The target was a Roadblock/LAMTOR2 domain-containing protein from Nitrosotalea: MNLEKICDEIMKSDGEITLVAVSYRADYSFKEREGIKSLQTKEEIEKSLADASLRWVTRRSHRTLGEPLYAMAKYEKAKRITAPLGRYGIILCAVLPNSDAEKIATKIIKLAKKYSDS

The starting design was a 64-residue minibinder: MFRRATKEERAEVKKYAKKIARAARHSDDPDDVEEYFEKLLEKFPGLSPFTLVFKILEAIDEED

Structure prediction before any mutation:
Amino acid sequence: MNLEKICDEIMKSDGEITLVAVSYRADYSFKEREGIKSLQTKEEIEKSLADASLRWVTRRSHRTLGEPLYAMAKYEKAKRITAPLGRYGIILCAVLPNSDAEKIATKIIKLAKKYSDS
Amino acid sequence: MFRRATKEERAEVKKYAKKIARAARHSDDPDDVEEYFEKLLEKFPGLSPFTLVFKILEAIDEED
Repeated sequence: MNLEKICDEIMKSDGEITLVAVSYRADYSFKEREGIKSLQTKEEIEKSLADASLRWVTRRSHRTLGEPLYAMAKYEKAKRITAPLGRYGIILCAVLPNSDAEKIATKIIKLAKKYSDS
Repeated sequence: MFRRATKEERAEVKKYAKKIARAARHSDDPDDVEEYFEKLLEKFPGLSPFTLVFKILEAIDEED
């Protein structure tokens, strides 16, 4: 799985995405939108991605509501979207605080399925 | 930058990953999973957290 290509495609899907971080198995990659001041250091991005991945373990373990599709957290300066990438991966995106996060999450999920169906 | 686990460390990580996977499944408090994970990171400084999460996911999926 080419994580750098996945980051590029997700970033291109919506101009309001400011960060794409992906992991799959033991590998990870991230991309920040050019020309926007970064809100996080590389180390903070890595920790955020690892933390989001760990939280997804819990969501997958509680199946009463069916499969988890995405999660969203709203912050004063950003919205954060978490979605699965196959069985062993995660996508974490930051978007502008006034973005339509559900619409963007739908795009991310469709893109993620493209790589799973290949 | 993260380091690779030794063969001995991989065995120990797999043992802890199974413990965390069971906690994720049975605990009413999600902070227990996070607490175990932070202790695992401290026990193996420099190991990739992505390797650790992957091993937890494998433990959830594995049949033994």

The site ran along a target helix from Glu46 to Ser61, flanked by strand and loop residues including Ala26, Tyr28 and Tyr88. All structures and binding outcomes here were computed, and none is an experimental finding. Each candidate was built on, and compared with, the best design so far, called the incumbent.

## Candidate 1: Leu57Tyr

Leu57, in the binder's third helix, rested against the target's Val57, Arg60 and Tyr88. Leu57Tyr made a better binder in the prediction and became the incumbent. Tyrosine kept those neighbors and may have filled the space more fully, although binder Asp61 lost its salt bridge to target Arg60.

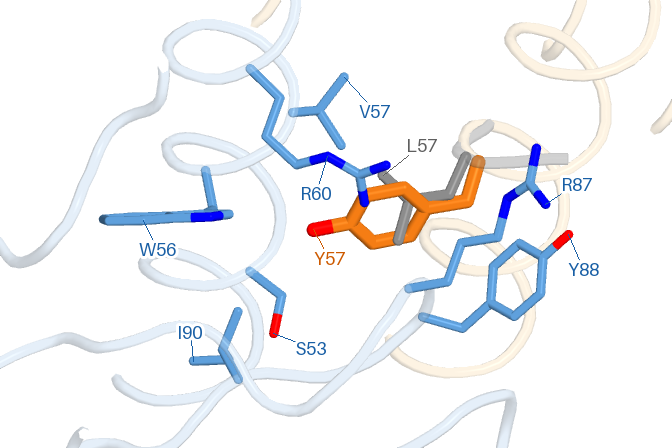
Leu57Tyr, with the old side chain gray, the new one orange, and target residues including Val57, Arg60 and Tyr88 blue. Only one of the repeated predictions is pictured each time, with dashes for its possible hydrogen bonds; only those that persist from model to model count as bonds in the text.

## Candidate 2: Phe50Ile

Phe50, also in the third helix, sat in a pocket formed by the target's Ser23, Ala26, Tyr28, Glu46, Leu49 and Ala50. Phe50Ile was a predicted wash, so phenylalanine stayed. Isoleucine reached the same residues, suggesting that the pocket did not require a ring.

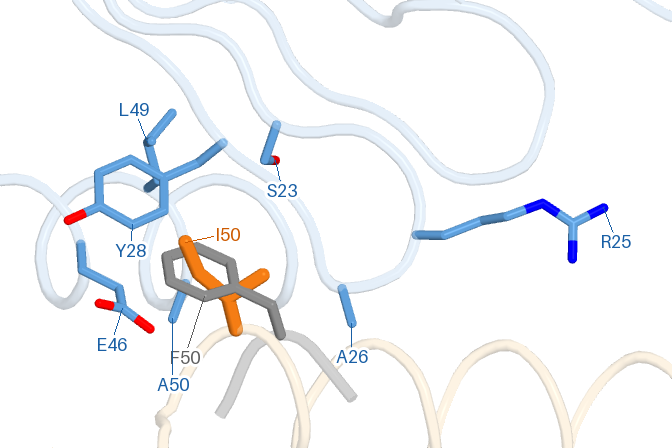
Phe50Ile among target Ala26, Tyr28, Glu46 and Leu49.

## Candidate 3: Glu34Trp + Asp61Glu

Glu34, in the binder's second helix, grazed target Leu54 and Arg55. Asp61, in the third, had a salt bridge to target Arg87 and a hydrogen bond to Tyr88. The modelled Glu34Trp + Asp61Glu form performed on a par with the incumbent and was set aside. Tryptophan lay against target Asp51, Leu54 and Arg55, while glutamate switched its bridge to Arg60 and lost the hydrogen bond. Gains and losses may have cancelled.

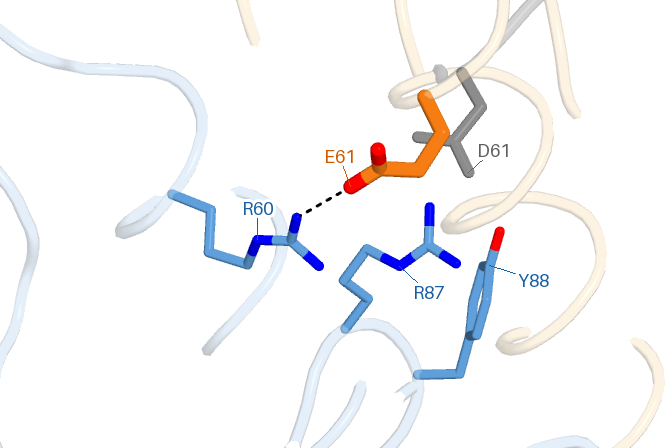
Asp61Glu beside target Arg60, Arg87 and Tyr88.

## Candidate 4: Pro30Glu + Glu34Phe + Ile60Val

Binder Pro30 only brushed target Thr58, as Glu34 did target Leu54 and Arg55, and Ile60 did target Val57 and Ser61. Together, the changes improved predicted binding and were kept. Glu30 made a salt bridge to target Arg55 and a hydrogen bond to Thr58, Phe34 covered target Asp51, Leu54 and Arg55, and Val60 remained peripheral. A better seated second helix probably helped, though this candidate isolated no single change.

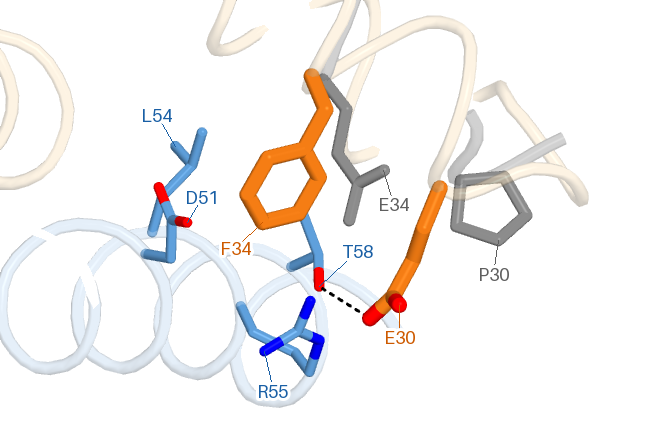
Glu34Phe and Pro30Glu facing target Asp51, Leu54, Arg55 and Thr58.

## Candidate 5: Phe50Arg

Phe50Arg replaced the ring lying between target Tyr28 and Leu49 with a charged side chain. The computed verdict was strongly unfavorable, and the change was dropped. No reliable bound arrangement emerged, perhaps because burying a charge there was too costly.

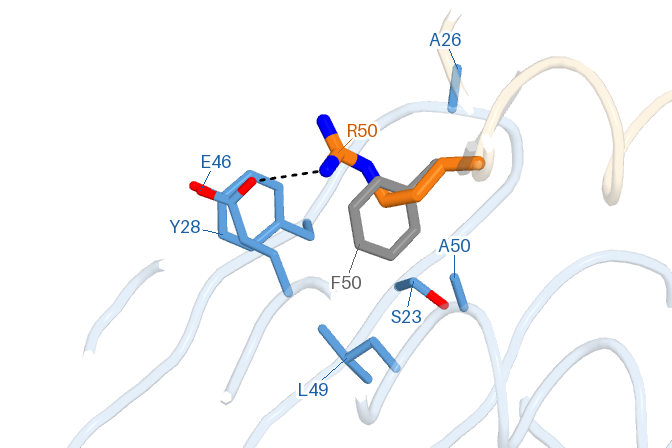
Phe50Arg with target Ala26, Tyr28, Glu46 and Leu49.

## Candidate 6: Ala24Val

Ala24, in the binder's first helix, scarcely reached target Thr58, Ser61 and His62. Ala24Val gave a better predicted binder and was carried forward. Valine met target Val57, and a backbone hydrogen bond formed to His62. The added bulk plausibly closed a small gap.

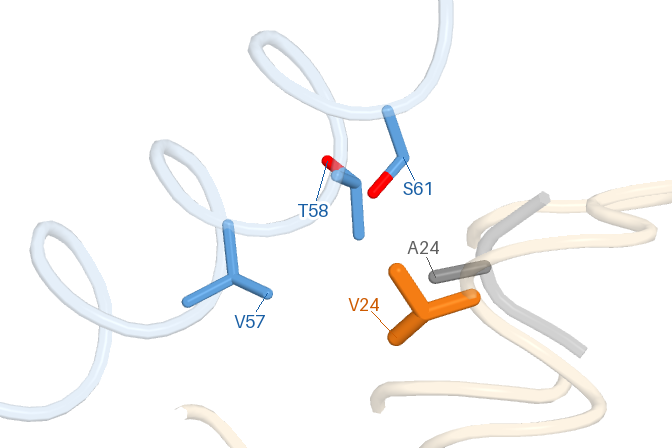
Ala24Val near target Val57, Thr58 and Ser61.

## Candidate 7: Phe50Val + Phe54Tyr + Tyr57Ile

Along the binder's third helix, Phe50 filled its pocket, Phe54 touched target Arg25, Ala26 and Tyr88, and Tyr57 met target Val57 and Tyr88. Changing all three was a probable wash in the model, and the incumbent stayed. Val50 retained only target Ala26 and Glu46, Tyr54 added a hydrogen bond to target Arg25, and Ile57 kept tyrosine's partners. New contacts may have offset the emptier pocket.

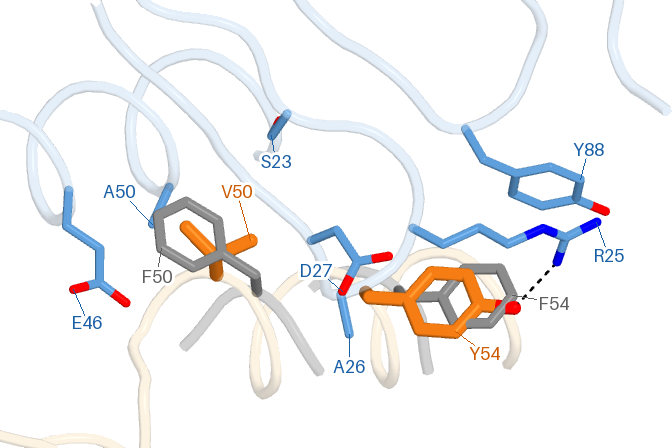
Phe50Val and Phe54Tyr with target Arg25, Ala26, Glu46 and Tyr88.

## Candidate 8: Phe34Gly

Phe34Gly removed the side chain covering target Asp51, Leu54 and Arg55. This form was predicted to perform far worse than the incumbent and was discarded. Glycine hardly reached Leu54, and binder Glu30 lost its bridge to target Arg55. Both lost packing and glycine's tendency to loosen helices could have contributed.

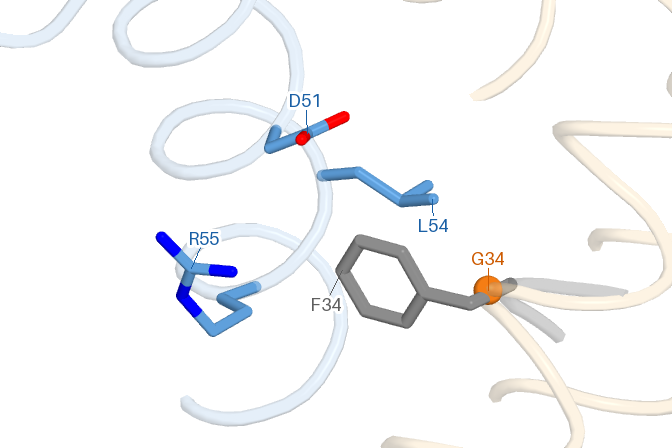
Phe34Gly opposite target Asp51, Leu54 and Arg55.

## Candidate 9: Phe50Ala

Next came Phe50Ala, which trimmed the ring beside target Tyr28 and Leu49 to a methyl group. It greatly worsened predicted binding and was rejected. Alanine only skimmed the pocket, apparently too small to fill it as isoleucine had.

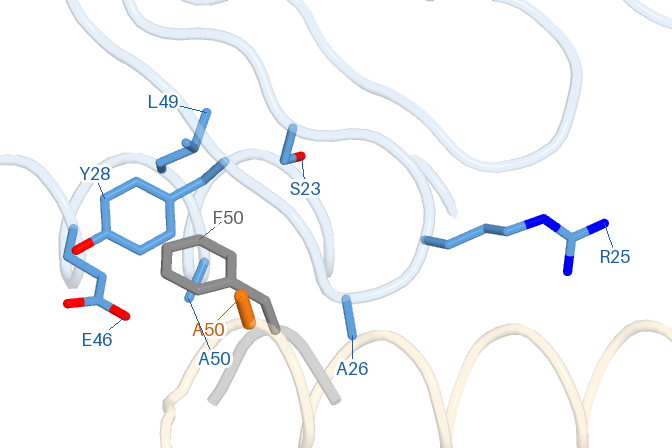
Phe50Ala among target Ala26, Tyr28, Glu46 and Leu49.

## Candidate 10: Val24Leu

Binder Val24 touched target Val57 and had a backbone hydrogen bond to His62. When Val24Leu was evaluated, the prediction was unfavorable, so valine stayed. Leucine lost both interactions and leaned on target Thr58, suggesting that it was too long to sit the same way.

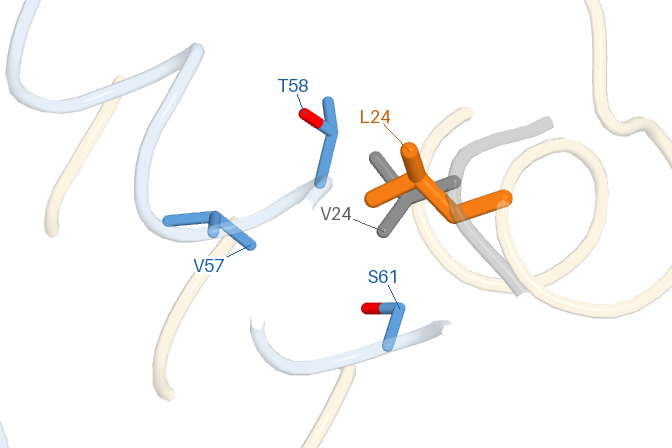
Val24Leu near target Val57, Thr58 and Ser61.

## Candidate 11: Phe37Trp

Phe37, in the binder's second helix, rested on target Leu54. With Phe37Trp, the design was expected to bind better and became the incumbent. Tryptophan kept Leu54, reached target Ala50 and hydrogen bonded to Asp51. Its larger ring, with an NH donor that phenylalanine lacks, seemed to suit a nonpolar patch bordered by an acid. Binder Tyr57 also gained a hydrogen bond to the backbone of target Ser53.

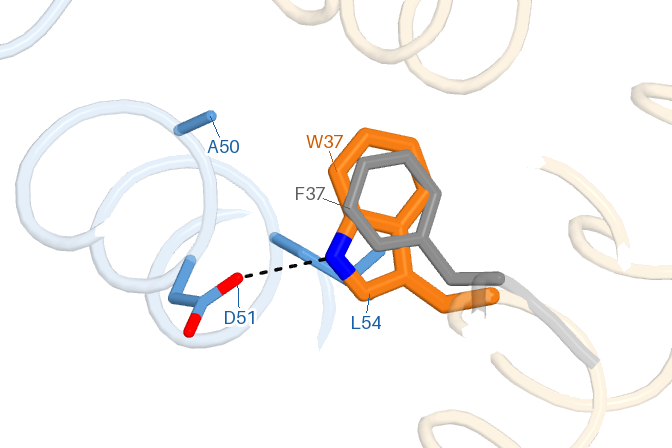
Phe37Trp beside target Ala50, Asp51 and Leu54.

## Candidate 12: Phe34Arg

Phe34Arg put a positive charge where the ring had covered target Asp51, Leu54 and Arg55. It was a predicted impairment and was not kept. Arginine formed a salt bridge with Asp51, but lost packing and the nearby positive charges of target Lys47 and Arg55 probably outweighed it.

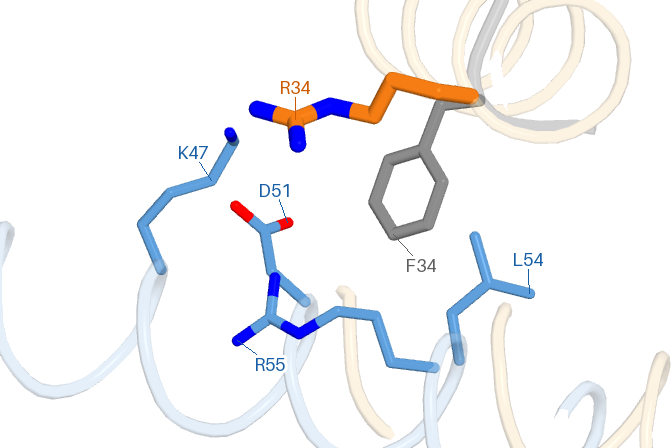
Phe34Arg with target Lys47, Asp51, Leu54 and Arg55.

## Candidate 13: His26Asn

His26, in the binder's first helix, had no lasting contact with the target. The His26Asn form performed about like the incumbent in the model and was passed over. Asparagine found no steady partner either, which likely explains the tie.

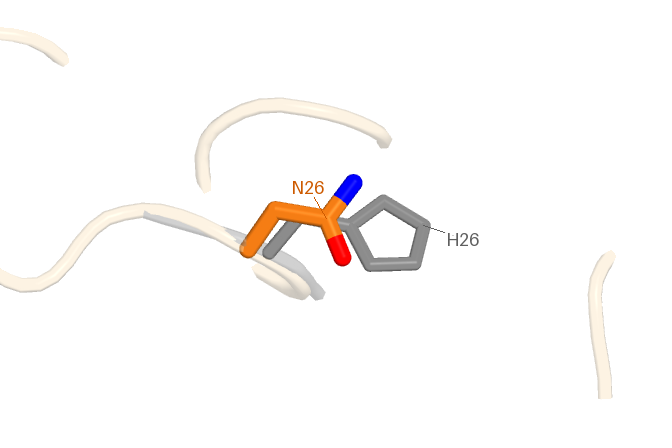
His26Asn, with no target residue near enough to draw.

## Candidate 14: Glu30Trp

Then came Glu30Trp, which removed the binder's salt bridge to target Arg55. It left predicted binding about the same, so glutamate stayed. Tryptophan spread over target Arg55, Thr58 and Arg59, perhaps trading charge pairing for packing of similar value.

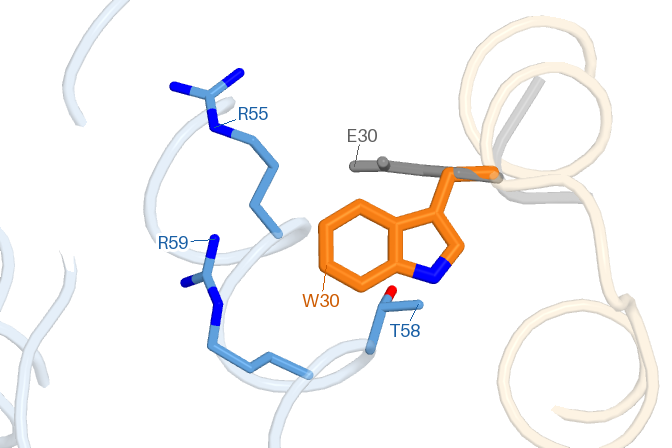
Glu30Trp alongside target Arg55, Thr58 and Arg59.

## Candidate 15: Phe50Val + Phe54Tyr + Tyr57Met

Binder Phe50 and Phe54 held their earlier contacts, while Tyr57 now touched target Ser53, Val57, Arg60 and Tyr88. The computed call on this combination was neutral, and the incumbent stood. Val50 filled less of the pocket and Met57 kept only target Val57 and Tyr88. A hydrogen bond from Tyr54 to target Arg25 may again have helped compensate.

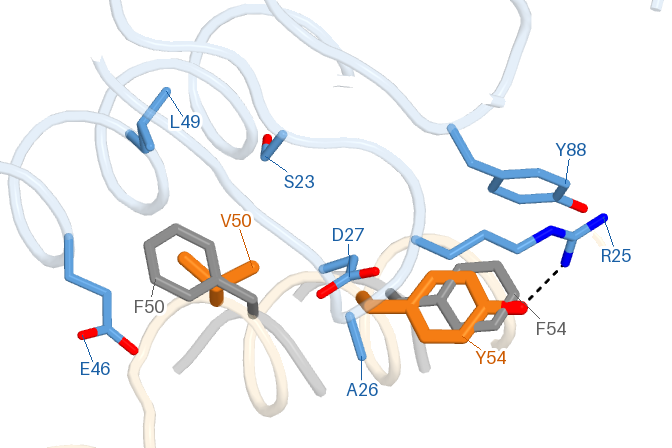
Phe50Val and Phe54Tyr with target Arg25, Ala26, Leu49 and Tyr88.

## Candidate 16: Arg25Leu + Glu35Ala

The binder's own Arg25, in its first helix, brushed target His62, while Glu35, in its second, had no regular target partner. Arg25Leu + Glu35Ala made a better predicted binder and was adopted. Leucine merely grazed target Ser61 and His62, and alanine stayed off the interface, so the contacts did not explain the gain.

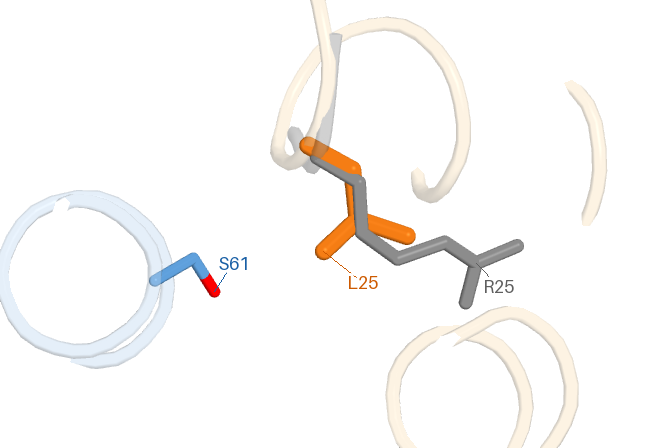
Arg25Leu near target Ser61.

## Candidate 17: Ile20Leu + Leu25Ser + Phe54Arg

Binder Ile20 lightly touched target Leu54, Leu25 skirted target Ser61 and His62, and Phe54 lay against target Arg25, Ala26 and Tyr88. The combination was a severe predicted impairment and was dropped. The binder could not be placed with confidence. Repulsion between the new Arg54 and target Arg25 was a plausible cause, but none of these changes was tested alone.

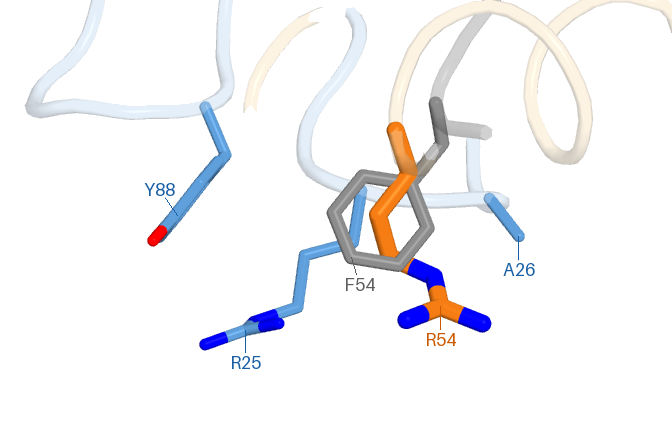
Phe54Arg with target Arg25, Ala26 and Tyr88.

## What this target wants

The best design was candidate 16, predicted to bind far better than the start, with a confidently modelled interface. It carried Ala24Val + Arg25Leu + Pro30Glu + Glu34Phe + Glu35Ala + Phe37Trp + Leu57Tyr + Ile60Val.

Its sequence was: MFRRATKEERAEVKKYAKKIARAVLHSDDEDDVFAYWEKLLEKFPGLSPFTLVFKIYEAVDEED

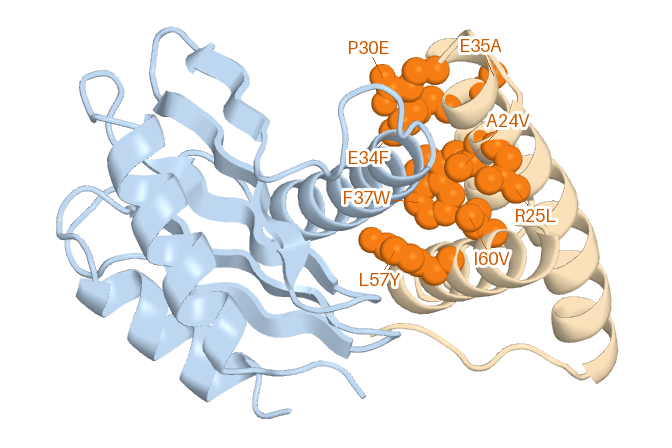
The final complex, with the target pale blue, the binder pale orange and side chains that differ from the start as orange spheres.

The predictions favor aromatic cover around target Leu54, from phenylalanine at binder position 34 and tryptophan at 37, which can also hydrogen bond to target Asp51. Binder position 50 needs a substantial hydrophobic side chain: phenylalanine or isoleucine served, while valine was tolerated in combinations but never tried alone.

Near target Tyr88, they favor an aromatic ring at binder position 54 and tyrosine over leucine at 57, although isoleucine and methionine held level alongside other changes. At the binder's edge, valine suits position 24 better than alanine or leucine, and position 30 accepts glutamate or tryptophan.

The changes to avoid are those that strip binder position 34 or 50 of its bulk, or put arginine at either one, and possibly at 54.